User: The target is a Halobacterial output domain-containing protein from Natronoarchaeum, possibly just one domain of it: MTGTTHGGHDRQQRIKREWDETTPPSTALVRAVANARGVEPTDLRPLYEVVDAEALDSLVRERDVTMTVEYHDFLATIHGDGRIELVDCEDES

The starting binder is a nanobody: QVQLAETGGGLVQPGGARTLSCAASESILAFSAIGWYRQAPGKPRELVAEITASGRTNYGDSLKGRFTISRDNAANTVNLQMNNLAPEDTALYYCNARLTFKRVEIHYWGQGTQVTVSS

Where do they meet?

Expert: All structures and effects on binding here come from computed models of the complex, not from measurements. Numbering is sequential along each chain, with no antibody scheme.

The binder's CDR3 loop lies along a target strand, pairing with it as in a beta sheet. Binder Arg103, Glu105, His107 and framework Trp109 make backbone hydrogen bonds with target Glu70, Thr68, Thr66 and Asp64, respectively. Between them, binder Val104, Ile106 and Tyr108 rest on a hydrophobic surface that includes target Val51, Val65, Met67 and Val69. Each candidate is compared with the parent sequence, meaning the best design so far.

User: Binder Glu105 pairs with the backbone of target Thr68. What does Glu105Val do?

Expert: It is computed to be about neutral, so the parent sequence stays. Valine keeps the same hydrogen bond, which suggests that the glutamate's charge contributes little.

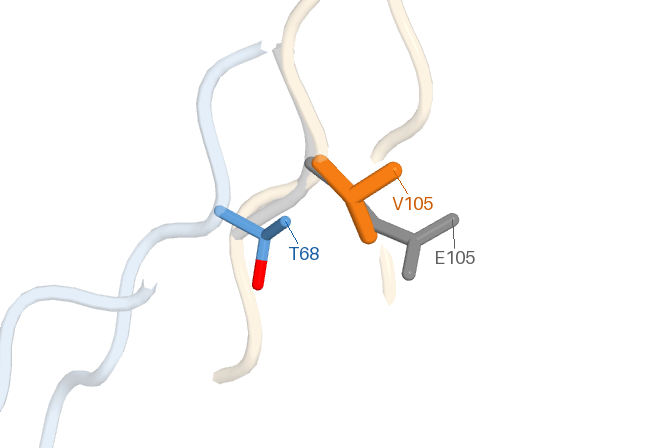
Glu105Val is shown beside target Thr68, with the old side chain gray, the new one orange and target residues blue. Each close-up shows one of several predicted models, with close polar atoms joined by dashes; the description keeps to bonds found in a majority of the models.

User: Binder Tyr108 rests on target Val65. How does Tyr108Asp fare?

Expert: This substitution is computed to be strongly unfavorable. No reliable binding arrangement emerges, perhaps because a short, charged side chain covers valine poorly and is repelled by nearby target Glu62 and Asp64.

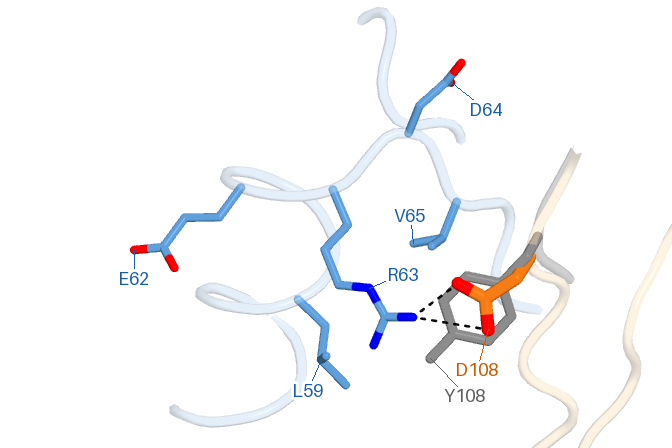
Tyr108Asp is shown with target Leu59, Glu62, Arg63, Asp64 and Val65.

User: What about Arg103Leu + Tyr108Arg? Binder Arg103 touches target Val50, pairs with Glu70 and lies near the like-charged Arg45, while the tyrosine covers Val65.

Expert: The pair is computed to be unfavorable. Leu103 keeps the backbone bond but leans on target Glu70 instead of Val50. Arg108 still touches Val65 and forms salt bridges with target Glu62 and Asp64. These apparently fail to offset what is lost, though neither substitution can be blamed alone.

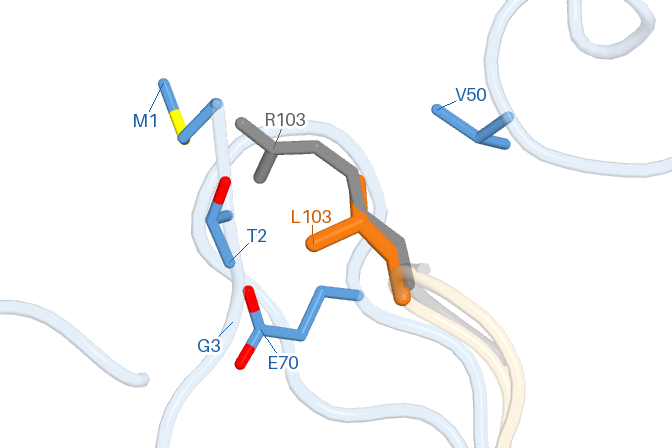
Arg103Leu is shown with target residues including Val50 and Glu70.

User: Binder Ile106 sits against target Met67. What happens with Ile106Tyr?

Expert: The effect is computed to be strongly unfavorable. The binder cannot be placed with confidence, and one possibility is that the long ring crowds the paired strands.

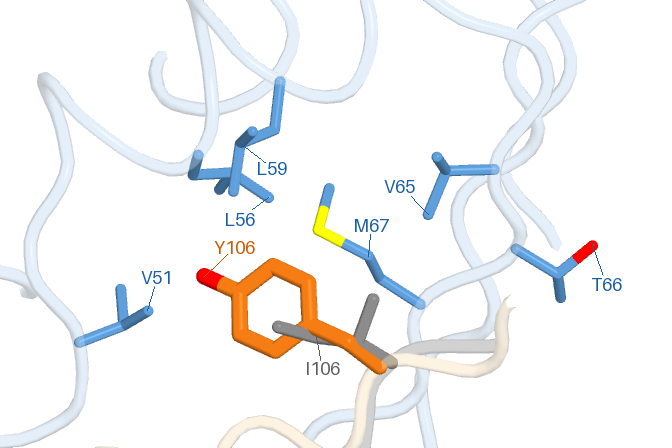
Ile106Tyr is shown among target Val51, Leu56, Leu59, Val65, Thr66 and Met67.

User: And Val104Phe + Glu105Ser? Binder Val104 touches target Val51, Met67 and Val69, and Glu105 pairs with Thr68.

Expert: Together they are computed to be strongly favorable, and this candidate becomes the parent sequence. Phe104 meets the same hydrophobic residues, and Ser105 retains the backbone bond. The larger ring plausibly fills the patch better, but this comparison cannot divide the credit.

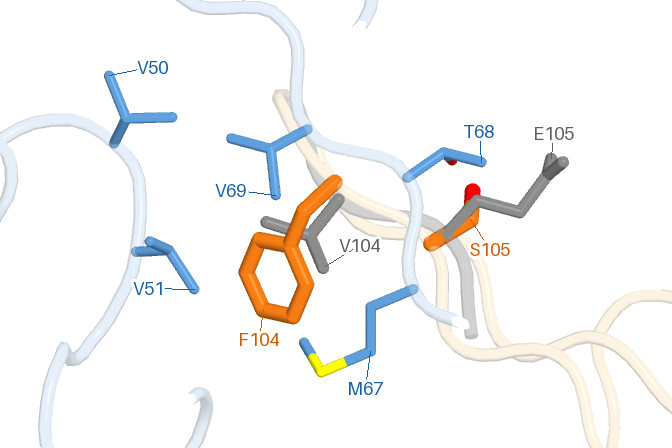
Val104Phe + Glu105Ser is shown with target Val50, Val51, Met67, Thr68 and Val69.

User: Binder Ser105 now pairs with target Thr68, and Ile106 touches Met67. What of Ser105Leu + Ile106Leu?

Expert: That combination is computed to be strongly unfavorable. It yields no dependable model of the complex, so contacts cannot show which leucine is responsible.

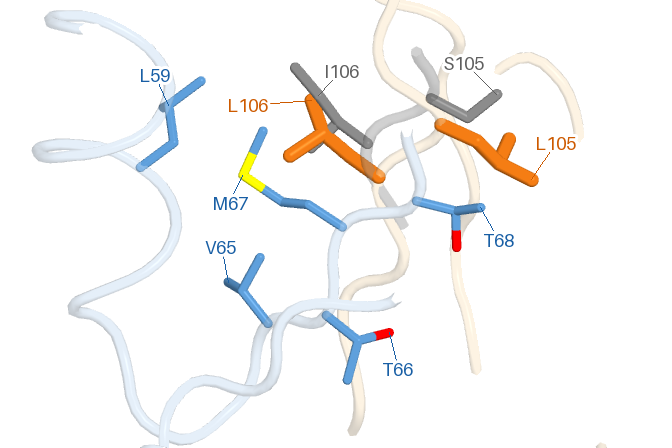
Ser105Leu + Ile106Leu is shown with target Leu59 and Val65 through Thr68.

User: What does Ser105Leu do alone, at the position paired with target Thr68?

Expert: Alone, it is also computed to be strongly unfavorable. Leu105 keeps the backbone bond and presses against Thr68. Binder Lys102 gains a salt bridge to target Asp52, and Phe104 reaches target Leu56. However, binder Arg103 loses both the backbone bond and the salt bridge it makes with target Glu70 in the parent sequence. Since valine is tolerated in the starting design, the likely trouble is a shift of the loop rather than hydrophobicity itself.

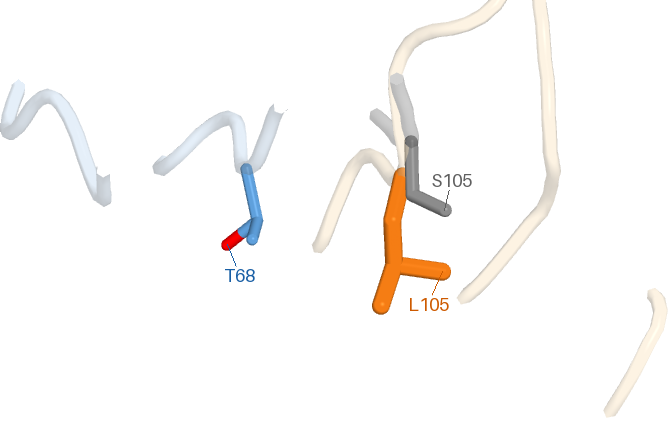
Ser105Leu is shown next to target Thr68.

User: With Phe104 present, how does Ile106Tyr fare in place of the isoleucine on target Met67?

Expert: Again it is computed to be strongly unfavorable, with no trustworthy placement of the binder. Tyrosine seems to fit poorly in either background.

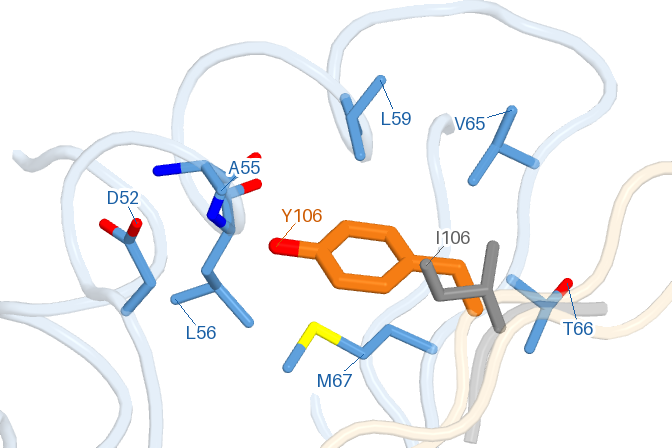
Ile106Tyr is shown with target residues including Ala55, Leu56, Leu59 and Met67.

User: What about Tyr108Ser, replacing the binder ring on target Val65?

Expert: This candidate is computed to be strongly unfavorable. Serine only grazes target Asp64 and Val65. Because it is uncharged, the result suggests that lost coverage matters here, and may account for part of the aspartate result too.

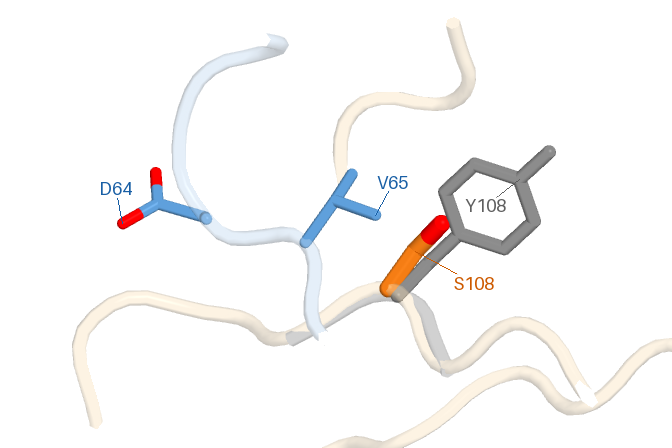
Tyr108Ser is shown beside target Asp64 and Val65.

User: How does Ile106His do, at the binder's contact with target Met67?

Expert: Histidine there is computed to be strongly unfavorable. The binding geometry is left uncertain, but a flat, polar ring is probably a poor match for this nonpolar surface.

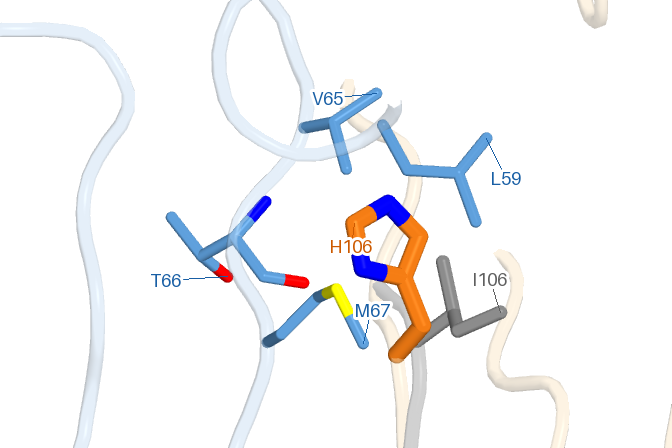
Ile106His is laid onto the parent sequence's pose, with target Leu59, Val65, Thr66 and Met67.

User: And Ile106Leu alone, at that same Met67 contact?

Expert: Even this isomer is computed to be strongly unfavorable. Leu106 touches target Leu59 and Met67, yet binder Arg103 loses its salt bridge with target Glu70. Isoleucine branches next to the backbone and favors extended strands, so its shape may hold the loop in a way leucine's does not. Either leucine of the earlier pair is thus enough for a large predicted loss.

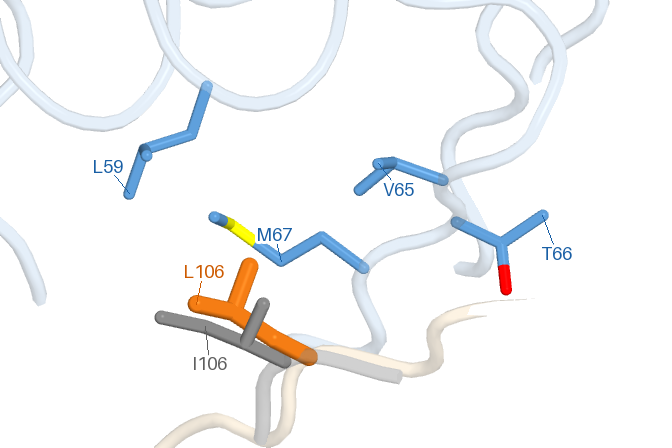
Ile106Leu is shown against target Leu59, Val65, Thr66 and Met67.

User: Binder Phe104 lies on target Val51, Met67 and Val69. What follows from Phe104Gly?

Expert: Removing the side chain is computed to be strongly unfavorable, and no convincing complex results. Glycine presumably leaves the hydrophobic patch bare and makes the loop more flexible.

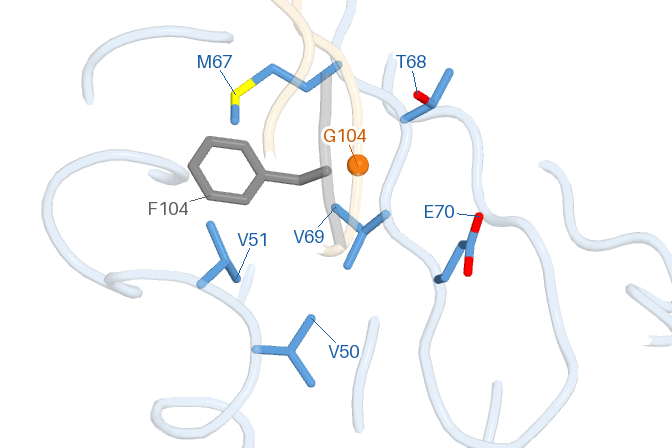
Phe104Gly is laid onto the parent sequence's pose, with target Val50, Val51 and Met67 through Glu70.

User: What about Arg103Met + Phe104Leu? Binder Arg103 touches target Val50 and holds Glu70 by backbone bond and salt bridge, while Phe104 covers Val51, Met67 and Val69.

Expert: These substitutions are computed to be unfavorable. Met103 keeps the backbone bond and touches Val50 and Glu70, but cannot form the salt bridge. Leu104 reaches only Met67. Either loss could contribute.

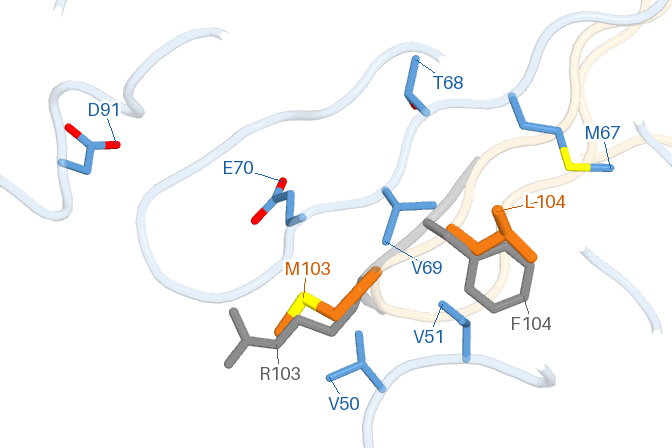
Arg103Met + Phe104Leu is shown with target Val50, Val51, Met67 through Glu70, and Asp91.

User: What does Phe104Leu do by itself, where the ring meets target Val51, Met67 and Val69?

Expert: It too is computed to be unfavorable. Leucine retains Val51 and Met67 but misses Val69, while binder Arg103 adds packing against target Glu70. Incomplete coverage of the patch is the likely cost, and could explain the preceding candidate without any harm from methionine.

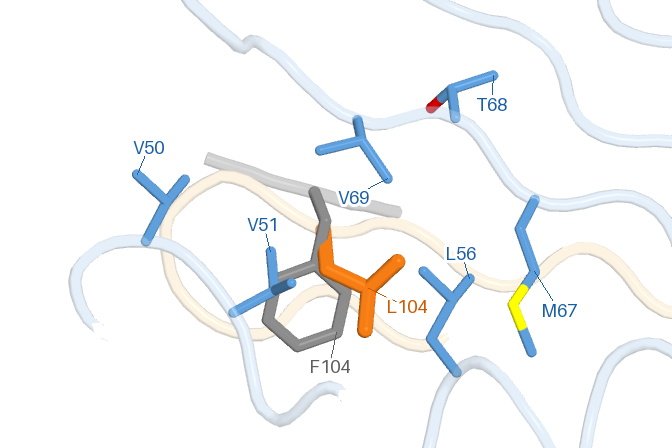
Phe104Leu is shown with target Val50, Val51, Leu56, Met67, Thr68 and Val69.

User: How does Ile106Gly compare with the binder isoleucine on target Met67?

Expert: Glycine is computed to be strongly unfavorable, leaving the binder without a well-defined position. It probably sacrifices both hydrophobic contact and strand stiffness.

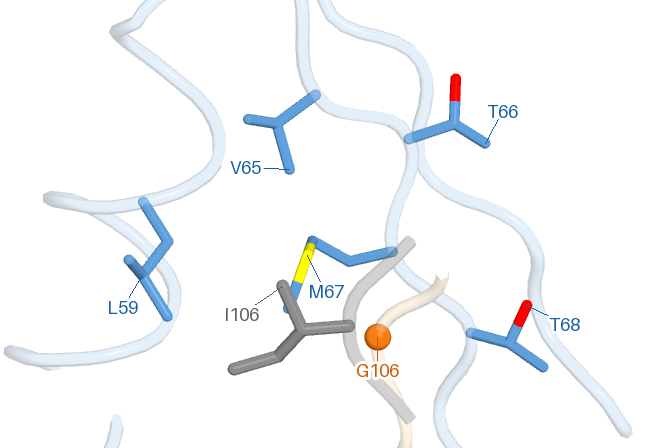
Ile106Gly is shown near target Leu59 and Val65 through Thr68.

User: Binder Arg103 touches target Val50 and has its backbone bond and salt bridge with Glu70. What does Arg103Tyr do?

Expert: The substitution is computed to be favorable and joins the parent sequence. Tyr103 keeps the Val50 contact and the backbone bond, and binder Ile106 now also reaches target Leu59. The salt bridge therefore appears dispensable. A neutral ring may suit Val50 better and avoid repulsion from target Arg45.

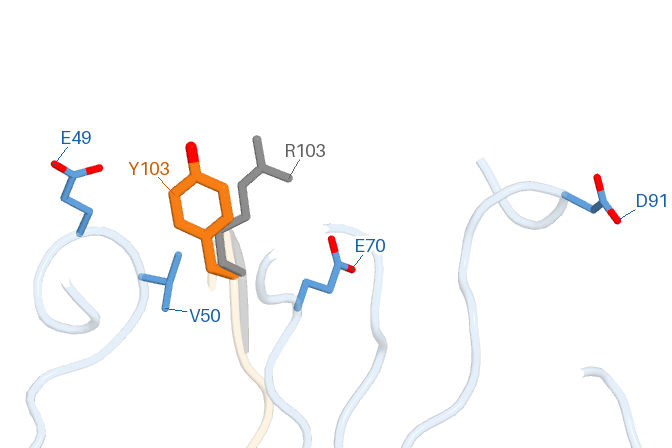
Arg103Tyr is shown with target Glu49, Val50, Glu70 and Asp91.

User: What about Phe104Ile, where the binder's ring still covers target Val51, Met67 and Val69?

Expert: Isoleucine here is computed to be unfavorable, so phenylalanine stays. Ile104 touches Val51 and Val69 but loses Met67. Like leucine, it covers only part of the patch. The original valine reaches the same residues as phenylalanine, so the ring's advantage probably also lies in how fully it covers them.

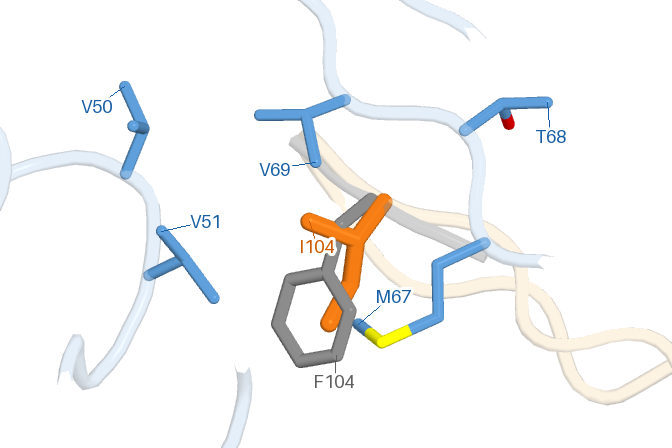
Phe104Ile is shown with target Val50, Val51, Met67, Thr68 and Val69.

User: Binder His107 pairs with the backbone of target Thr66. How does His107Trp fare?

Expert: This candidate is computed to be favorable and becomes the parent sequence. Trp107 preserves the backbone bond, lies across target Thr66, Met67 and Thr68, and hydrogen-bonds to Thr68. Its broad ring and NH group likely suit threonines, which offer both methyl and hydroxyl groups.

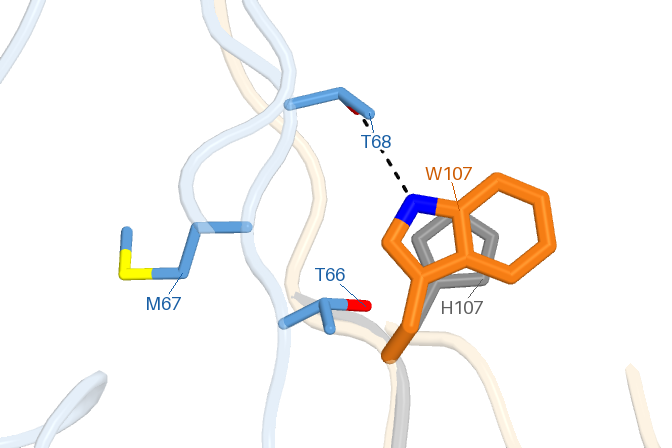
His107Trp is shown beside target Thr66, Met67 and Thr68.

User: Which design is best overall, and what does this target want from a binder?

Expert: The best carries Arg103Tyr + Val104Phe + Glu105Ser + His107Trp. It is computed to be far more favorable than the start, with a confidently predicted interface. Its sequence is: QVQLAETGGGLVQPGGARTLSCAASESILAFSAIGWYRQAPGKPRELVAEITASGRTNYGDSLKGRFTISRDNAANTVNLQMNNLAPEDTALYYCNARLTFKYFSIWYWGQGTQVTVSS

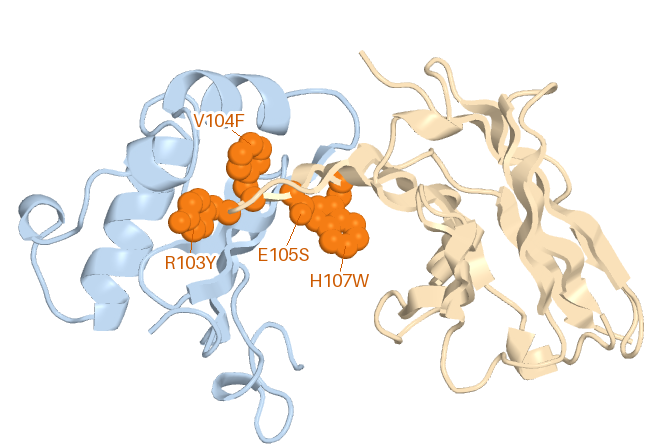
The whole final complex is shown with the target pale blue, the binder pale orange and side chains that differ from the start as orange spheres.

The predictions favor an extended CDR3 whose backbone pairs with target Glu70, Thr68 and Thr66. The framework continues the interface, with binder Trp109 hydrogen-bonding to target Asp64 and Thr66, and Gln111 to Asp64.

Against the hydrophobic surface, they favor phenylalanine at binder position 104 over target Val51, Met67 and Val69, isoleucine at 106 against Leu59 and Met67, and tyrosine at 108 over Val65. Aromatic side chains are also preferred at 103, where tyrosine meets target Val50, and at 107, where tryptophan spans the threonines. Position 105 seems to contribute mainly its backbone, and serine suffices.

They disfavor glycine or aliphatic replacements for Phe104, leucine at 105, short polar residues at 108, and every tested replacement for Ile106, whether larger, smaller or equal in size. Added contacts or salt bridges do not ensure better predicted binding, especially when backbone pairing or hydrophobic coverage is lost elsewhere.